The most distinctive residue of this site was a leucine that followed the second proline of a short proline- and leucine-rich stretch, giving a binder a greasy surface to cover. It belonged to an alpha/beta hydrolase from *Nocardia cyriacigeorgica*, of which the sequence below may be one domain. The binder was a nanobody, a single antibody domain whose three loops, CDR1 to CDR3, usually do most of the gripping. Both chains are numbered sequentially from their first residue.

Target sequence: MYFEEFDSPGALSLETAEALHDVAGRYSSTLVITANAHSVHAPLLPLCWEDLGITAGTTVTVTADSGHHPPDIEDRHALGDFVSRFRELTGPSAR

Starting binder sequence: EVQLAESGGGLVEPGGSLRLSCAASGRTSSILAVGWGRQAPGKQRELVATISSRGKTYYVDSVKGRFTISRDNAKNTVYLQMNSLKPEDTAVYYCNAFYSDSYDEFPDSWGQGTQVTVSS

That leucine was the target's L47, with P43, L44 and P46 close by. In the starting model, the binder's Y58 and K56 (CDR2) reached L47, its A33 (CDR1) and F98 (CDR3) covered L44, and the rest of CDR3 ran along the target's strand residues T30, V32 and H41. On the binder's framework, Q44 and R45 lay against the target's R26, and L47 against its H21. Structures and binding effects alike were computed, never measured, so whether any of these designs really binds is unknown.

### Y58D with Y103N

The first mutant changed two binder tyrosines. Y58, in CDR2, lay against the target's E18, H21, P46 and L47; Y103, in CDR3, rested on V32. The double mutant probably bound the target far worse, so the parent sequence stayed as it was. No dependable model of the new contacts emerged. Aspartate is small and charged, a poor replacement for an aromatic ring beside P46 and L47, which may explain part of the loss, but the two mutations were not separated.

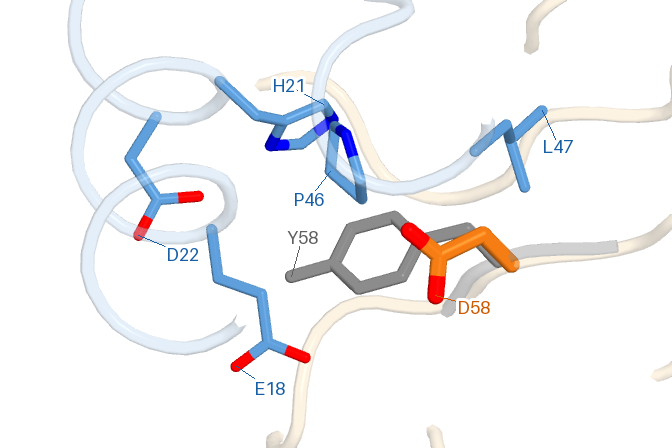
Y58D laid onto the earlier design's pose, with the old side chain in gray, the new one in orange and the target's E18, H21, D22, P46 and L47 in blue. The close-ups each come from a single predicted structure, whose polar contacts are dashed; the discussion ignores those that don't recur across predictions.

### S52D with Y58R

This mutant gave Y58 a long, positive side chain and also changed S52, a CDR2 residue that only grazed the target's L47. Judged against the parent sequence, the mutant's predicted hold on the target was far looser, and neither mutation was kept. Again the new contacts could not be modelled reliably. Arginine has the length to reach E18 but lacks tyrosine's ring, and that may have mattered beside P46 and L47. S52D could have contributed too.

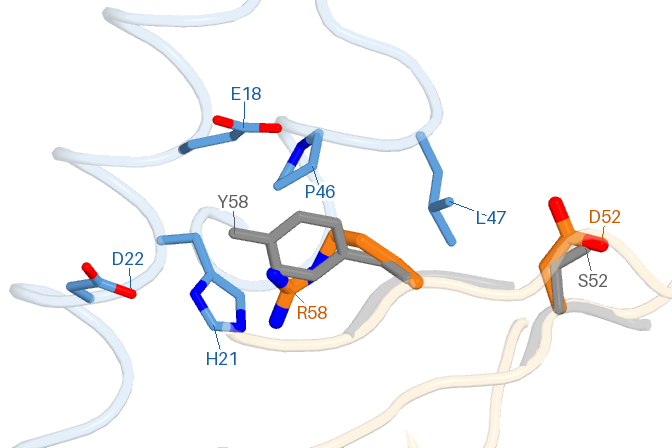
Y58R and S52D laid onto the earlier design's pose, near the target's E18, H21, D22, P46 and L47.

### Y58W

Here position 58 was changed alone, from one aromatic residue to a larger one. The tyrosine's neighbors were still the target's E18, H21, P46 and L47. Checked in silico, Y58W looked like a severe downgrade, and the parent sequence was retained. The model gave no trustworthy placement for the tryptophan. Since an aromatic ring was still present, aromaticity alone seemed not to be enough; tryptophan's extra bulk, or the loss of tyrosine's hydroxyl, may have been the problem.

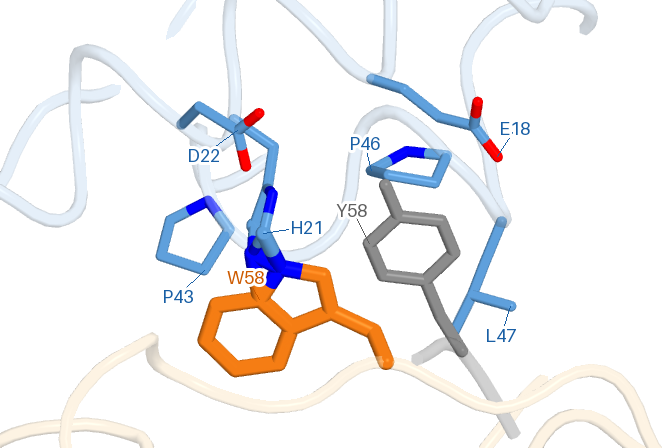
Y58W beside the target's E18, H21, D22, P43, P46 and L47.

### A33D with F106Q

A33, a small CDR1 residue, sat against the target's L44, while F106, in CDR3, touched S28. Both became polar in this mutant. Predicted affinity went down, plainly but less drastically than for the mutants at Y58, and the parent sequence was unchanged. In the new model D33 still lay on L44, and Q106 rested on T30 and H41, with a hydrogen bond to H41. Elsewhere, F98 lost L44 and the backbone of Y99 lost its hydrogen bond to H41. A charge set against a leucine is a likely cost, though the pair leaves the blame unassigned.

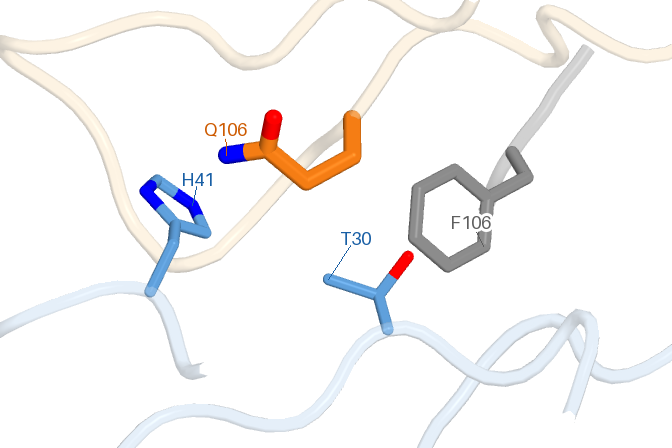
F106Q near the target's T30 and H41, with the old binder laid onto the new pose.

### Y58S with Y103P and E105R

Three binder residues changed together: Y58, on E18, H21, P46 and L47; Y103, on V32; and E105, whose backbone hydrogen-bonded to the target's T30. In this binder, the combination was predicted to reduce binding severely, so none of it was carried forward. No reliable contacts could be assigned to the replacements. Serine is too small to fill tyrosine's place, a plausible contributor, but the changes in CDR3 may have done harm of their own.

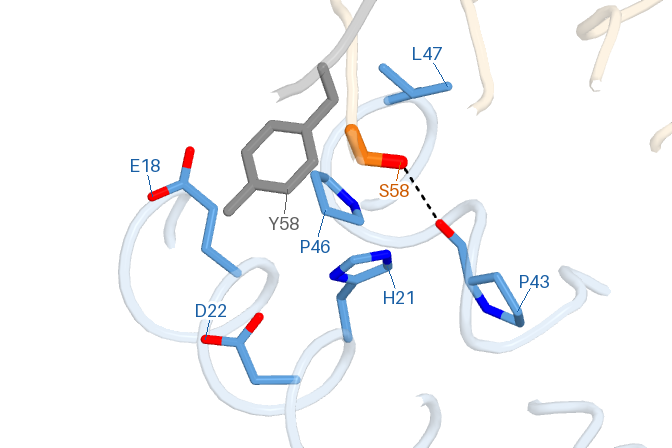
Y58S beside the target's E18, H21, D22, P43, P46 and L47.

### D108E

D108, near the end of CDR3, had no steady contact with the target. The mutation kept its negative charge and lengthened the side chain by one carbon. Once D108E was made, the binder was predicted to grip the target more tightly than the parent sequence did, and the mutant became the new parent. E108 now brushed the target's S29 and T30. The extra reach probably helped, although such light contacts explain the gain only in part.

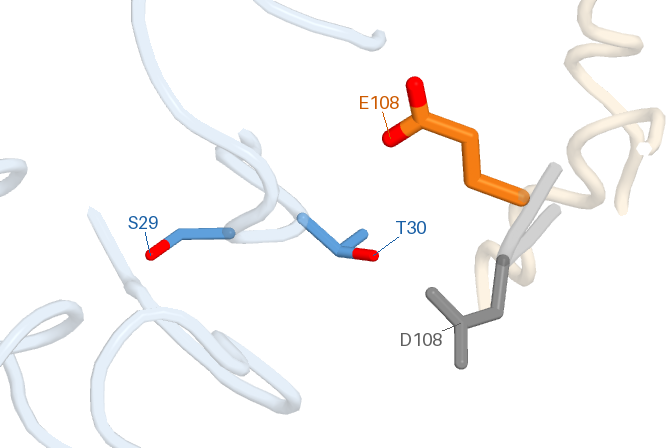
D108E near the target's S29 and T30, with the old binder laid onto the new pose.

### F98I

F98, in CDR3, covered the target's H41, P43 and L44. This mutation exchanged its flat ring for a smaller, branched side chain that was still greasy. The F98I mutant probably bound the target far worse, and the parent sequence, now carrying E108, remained in place. The new side chain's contacts could not be modelled with confidence. Because isoleucine is also nonpolar, the likelier loss was the ring itself, with its broad surface for H41, P43 and L44.

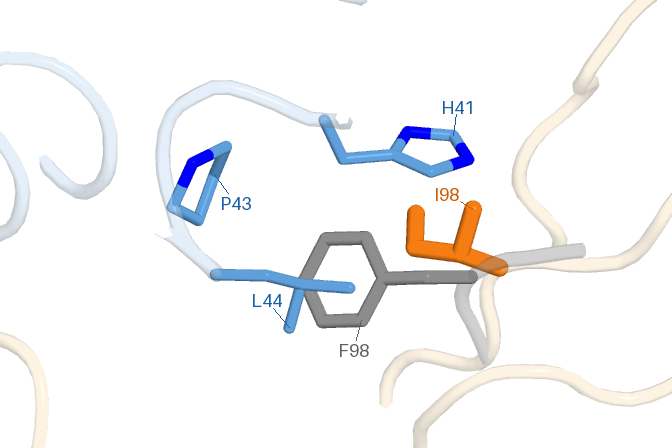
F98I laid onto the earlier design's pose, near the target's H41, P43 and L44.

### L32Y with S52L and F106E

L32, in CDR1, barely reached the target's H41, and S52 barely reached L47. F106, which in this parent lay across V32, S39 and H41, became a charged glutamate. Judged against the parent sequence, the mutant's predicted hold was looser, and the parent was kept. Y32 now met L44 and L52 met L47, but E106 had no steady target contact. K56 also exchanged its hydrogen bond to the backbone of L47 for packing against that residue. The loss of F106's nonpolar contacts may have outweighed the gains, though the three mutations were never separated.

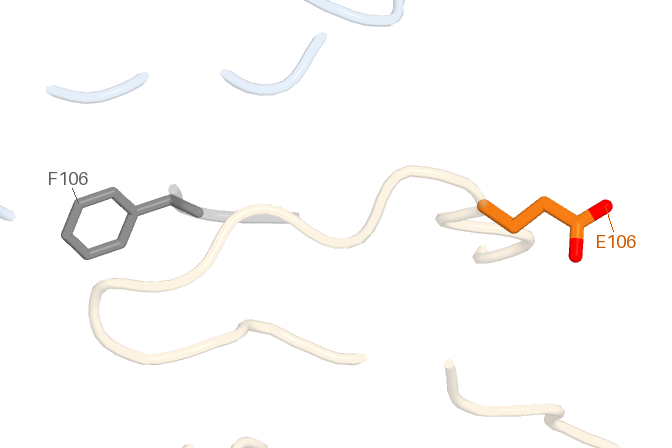
F106E with the old binder laid onto the new pose, where no target residue was close enough to be drawn.

### V34T with S52L

V34, in CDR1, made no steady target contact, and S52 only grazed L47. The mutant made the first more polar and the second greasier. Checked in silico, the pair looked like a heavy downgrade, so the parent sequence stood. There was no reliable model of either replacement. The contacts do not explain the result: V34 may have mattered to the binder's own packing, but that is only a guess.

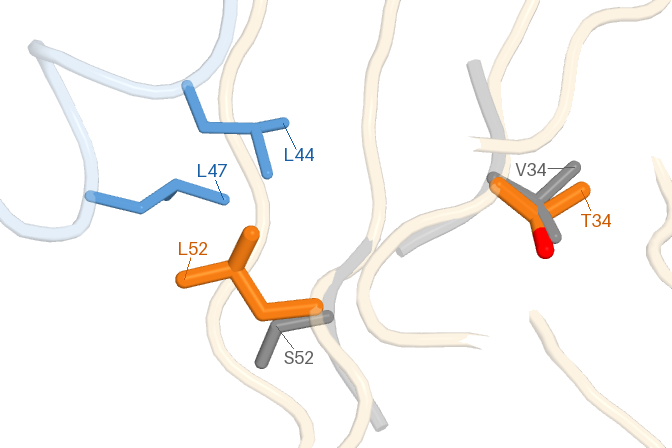
S52L and V34T laid onto the earlier design's pose, near the target's L44 and L47.

### T50V with Y58W

T50, in CDR2, lay against the target's L47, near Y58 and its contacts with E18, H21, P46 and L47. Valine at 50 would keep a similar size while removing a hydroxyl. Predicted affinity for the double mutant went down sharply, and neither mutation was adopted. The new contacts remained unresolved. Y58W alone had given an equally severe prediction in the starting design, so it could account for this loss, leaving the effect of T50V unknown.

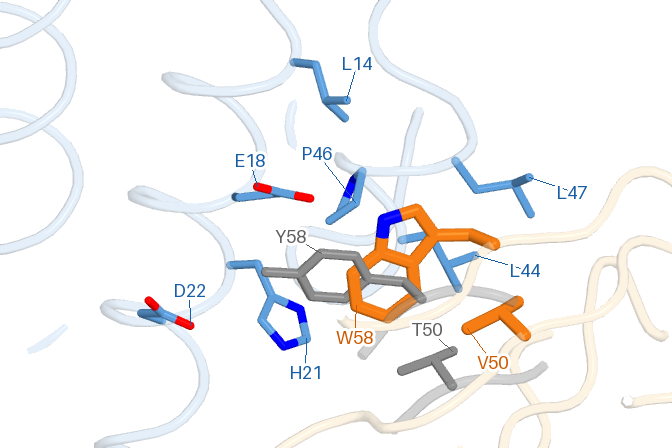
Y58W and T50V near the target's L14, E18, H21, D22, L44, P46 and L47.

### S52L with S100T

This mutant again placed leucine at position 52, where serine grazed L47, and added a methyl group at S100, a CDR3 residue with no steady target contact. In this binder, the pair was predicted to boost binding, and both mutations entered the parent sequence. L52 packed against the target's L47 and C48, while T100 still made no steady contact. K56 packed on L47 in place of its hydrogen bond to that residue's backbone. The added nonpolar contact at L52 was a reasonable explanation, but S100T could have contributed indirectly.

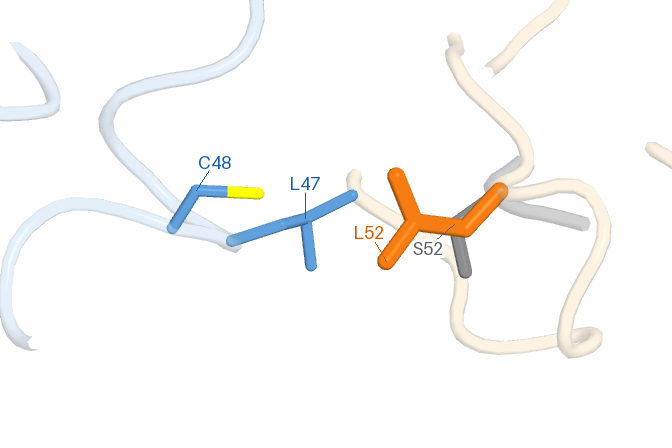
S52L near the target's L47 and C48.

### A33D

A33 was still pressed against the target's L44, and this time the aspartate came alone. Once A33D was made, the binder was predicted to grip the target far more loosely than the parent sequence did, so alanine was kept. No trustworthy pose showed where D33 went. The likely reason was a negative charge placed against a nonpolar leucine, which offers it no compensating partner.

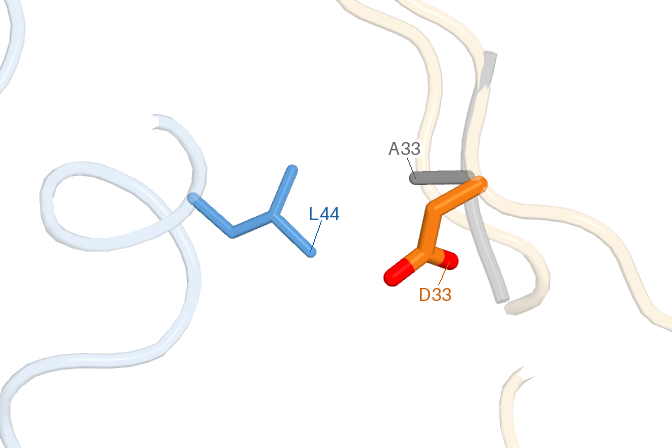
A33D laid onto the earlier design's pose, near the target's L44.

### K56H with T57W and F98V

K56 packed on L47 in this parent, T57 scarcely touched the same leucine, and F98 covered H41, P43 and L44. All three changed at once. The triple mutant probably bound the target far worse, and the parent sequence was untouched. The replacements' contacts could not be placed reliably. Valine, like isoleucine, lacks the ring that spread over H41, P43 and L44, so F98V was a plausible culprit, but K56H and T57W cannot be cleared.

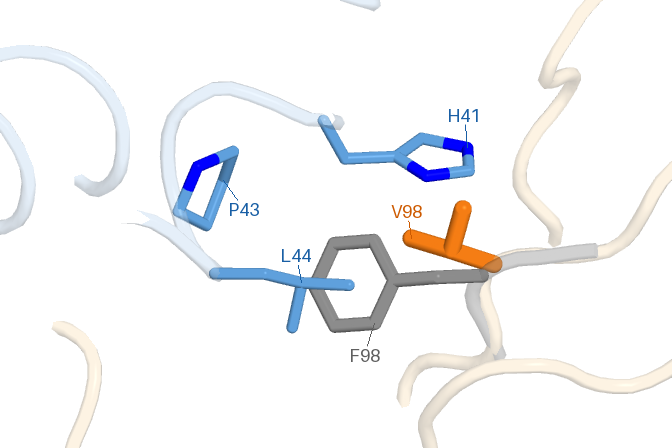
F98V laid onto the earlier design's pose, near the target's H41, P43 and L44.

### Y58S

Serine returned to position 58, now without companions. The tyrosine it replaced still touched E18, H21, P46 and L47. Judged against the parent sequence, the mutant's predicted hold on the target was far looser, and Y58 stayed. The model offered no dependable new contacts. Serine keeps a hydroxyl but loses the ring, so the hydroxyl alone apparently could not stand in for tyrosine.

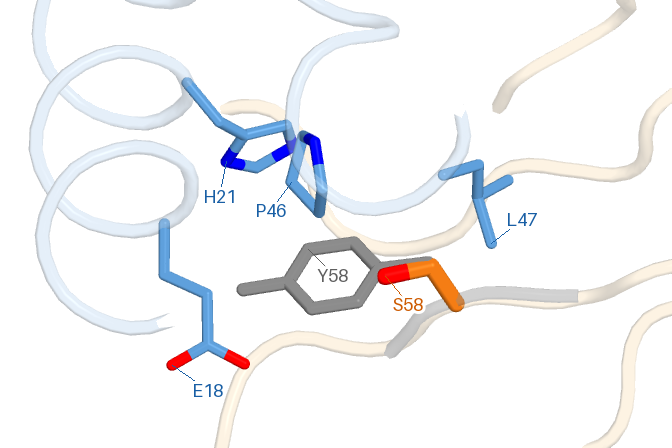
Y58S laid onto the earlier design's pose, near the target's E18, H21, P46 and L47.

### L32K with T57I

L32 had only a faint contact with H41, and T57 a faint one with L47. The mutant put a positive charge at the first position and a branched, greasy side chain at the second. Checked in silico, it looked like a serious downgrade, and the parent sequence did not change. Neither new residue could be placed with confidence. Such light contacts do not explain so large a loss, and the two mutations cannot be told apart.

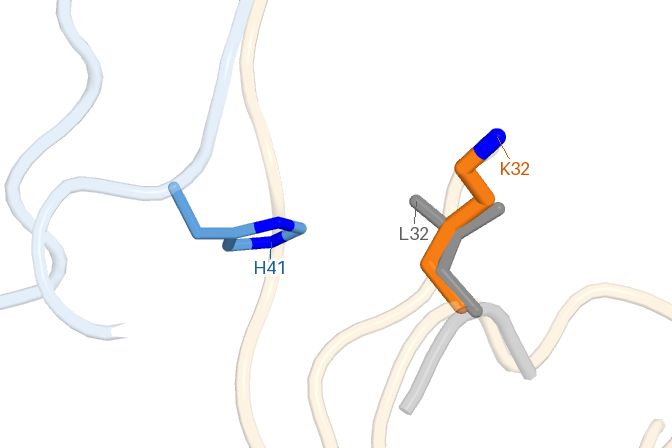
L32K laid onto the earlier design's pose, near the target's H41.

### F106S

F106 lay across the target's V32, S39 and H41, and its backbone hydrogen-bonded to H41. This mutation, made alone, removed the ring. Predicted affinity went down, a plain loss rather than a drastic one, and phenylalanine was retained. S106 made only slight contact with S66, and the neighboring P107 lost its own backbone hydrogen bond to H41. Serine was probably too small and polar to replace the nonpolar contacts along the strands.

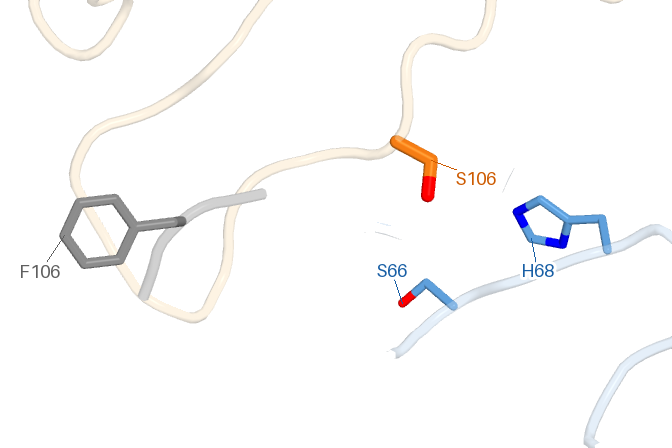
F106S near the target's S66 and H68, with the old binder laid onto the new pose.

### T57F

T57, at the edge of CDR2, just grazed the target's L47. Here it alone became a large aromatic residue. In this binder, T57F was predicted to leave binding about unchanged, so it was not carried forward. F57 also just grazed L47, although L52 now packed on L44 as well. The new ring itself seemed to find little additional surface, which fits the flat result.

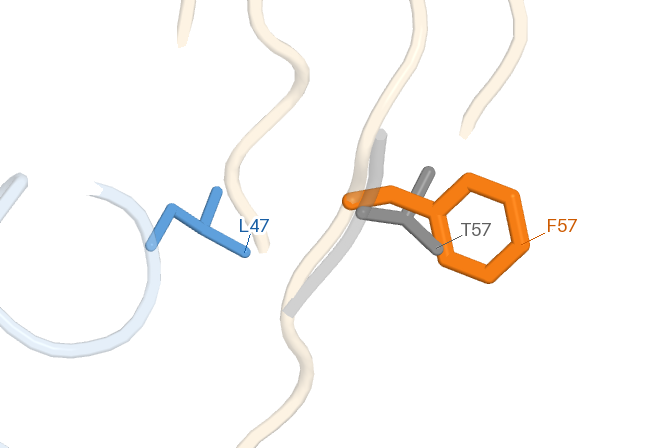
T57F near the target's L47.

### L52S with Y99W and F106L

This mutant returned position 52 to serine, giving up leucine's contacts with L47 and C48. It also enlarged Y99, which skimmed H41, and replaced the ring of F106, which lay on V32, S39 and H41, with a leucine. Once all three were made, the binder was predicted to grip the target more tightly than the parent sequence did, and the mutant became the new parent. S52 and W99 made only faint contacts, with L47 and H41. L106 kept its predecessor's contacts, including the backbone hydrogen bond to H41, and added V40. That nonpolar fit may have helped, but the credit belongs to the group.

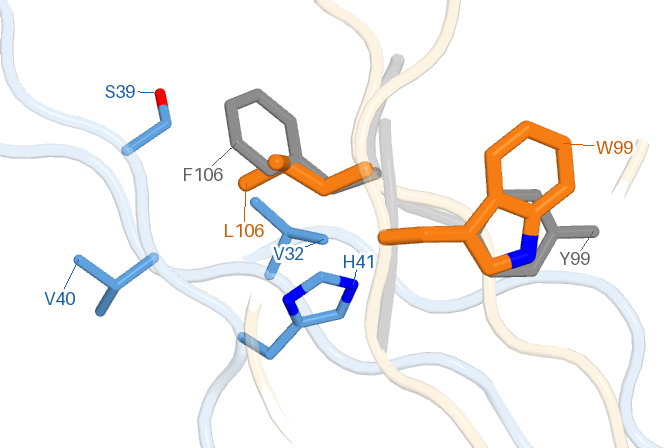
F106L and Y99W near the target's V32, S39, V40 and H41.

### W99N with L106T

The mutant replaced W99, which skimmed H41, and L106, which covered V32, S39, V40 and H41, with smaller, more polar residues. It probably bound the target far worse, and the parent sequence was kept. The backbone of N99 gained a hydrogen bond to H41, T106 formed one to T30, and Y103 packed on V32. In exchange, L106's contacts disappeared, as did P107's backbone hydrogen bond to H41 and E108's packing on T30. The new hydrogen bonds apparently did not repay the lost nonpolar contact, though the two mutations remain entangled.

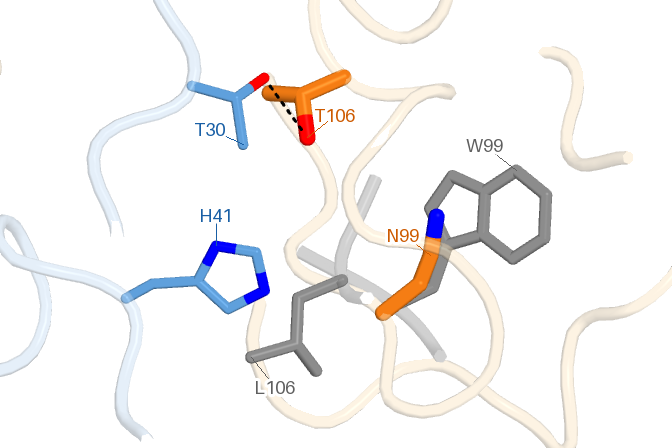
L106T and W99N near the target's T30 and H41, with the old binder laid onto the new pose.

### The final design

The best design overall was therefore the parent sequence that entered the last comparison. It differed from the starting binder by Y99W, S100T, F106L and D108E, with serine back at position 52, and its predicted binding was far better than the starting design's.

Final binder sequence: EVQLAESGGGLVEPGGSLRLSCAASGRTSSILAVGWGRQAPGKQRELVATISSRGKTYYVDSVKGRFTISRDNAKNTVYLQMNSLKPEDTAVYYCNAFWTDSYDELPESWGQGTQVTVSS

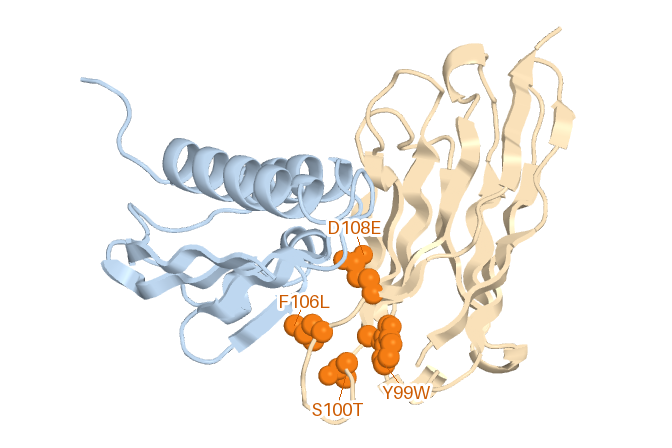
The whole final complex, with the target in pale blue, the binder in pale orange and the side chains that differ from the start as orange spheres.

### What this target wants from a binder

The predictions favored a binder that covered the target's greasy patch with well-fitted side chains. At position 58, facing E18, H21, P46 and L47, they favored tyrosine: tryptophan and serine each failed badly alone, and aspartate and arginine failed in company. At position 98, against H41, P43 and L44, they favored phenylalanine. Isoleucine failed alone, and valine failed within a group. Position 33, against L44, wanted something small and uncharged, since aspartate alone was costly.

Position 106, along V32, S39, V40 and H41, favored a nonpolar side chain. Serine alone weakened the prediction, as did the groups containing glutamine, glutamate or threonine, while leucine arrived in a group that improved it. At position 108, glutamate was favored over aspartate, and in the final model it packed on T30.

Other positions call for more caution. Leucine at 52 appeared in both better and worse groups, and so did the return to serine, so its value is unsettled. Phenylalanine at 57 changed little. The contributions of W99 and T100 were never isolated, and the framework contacts of Q44 and R45 with R26 were never tested. What the predictions advise against is charge beside L44, loss of the rings at 58 and 98, and trading nonpolar cover at 106 for polar groups, even when these form new hydrogen bonds.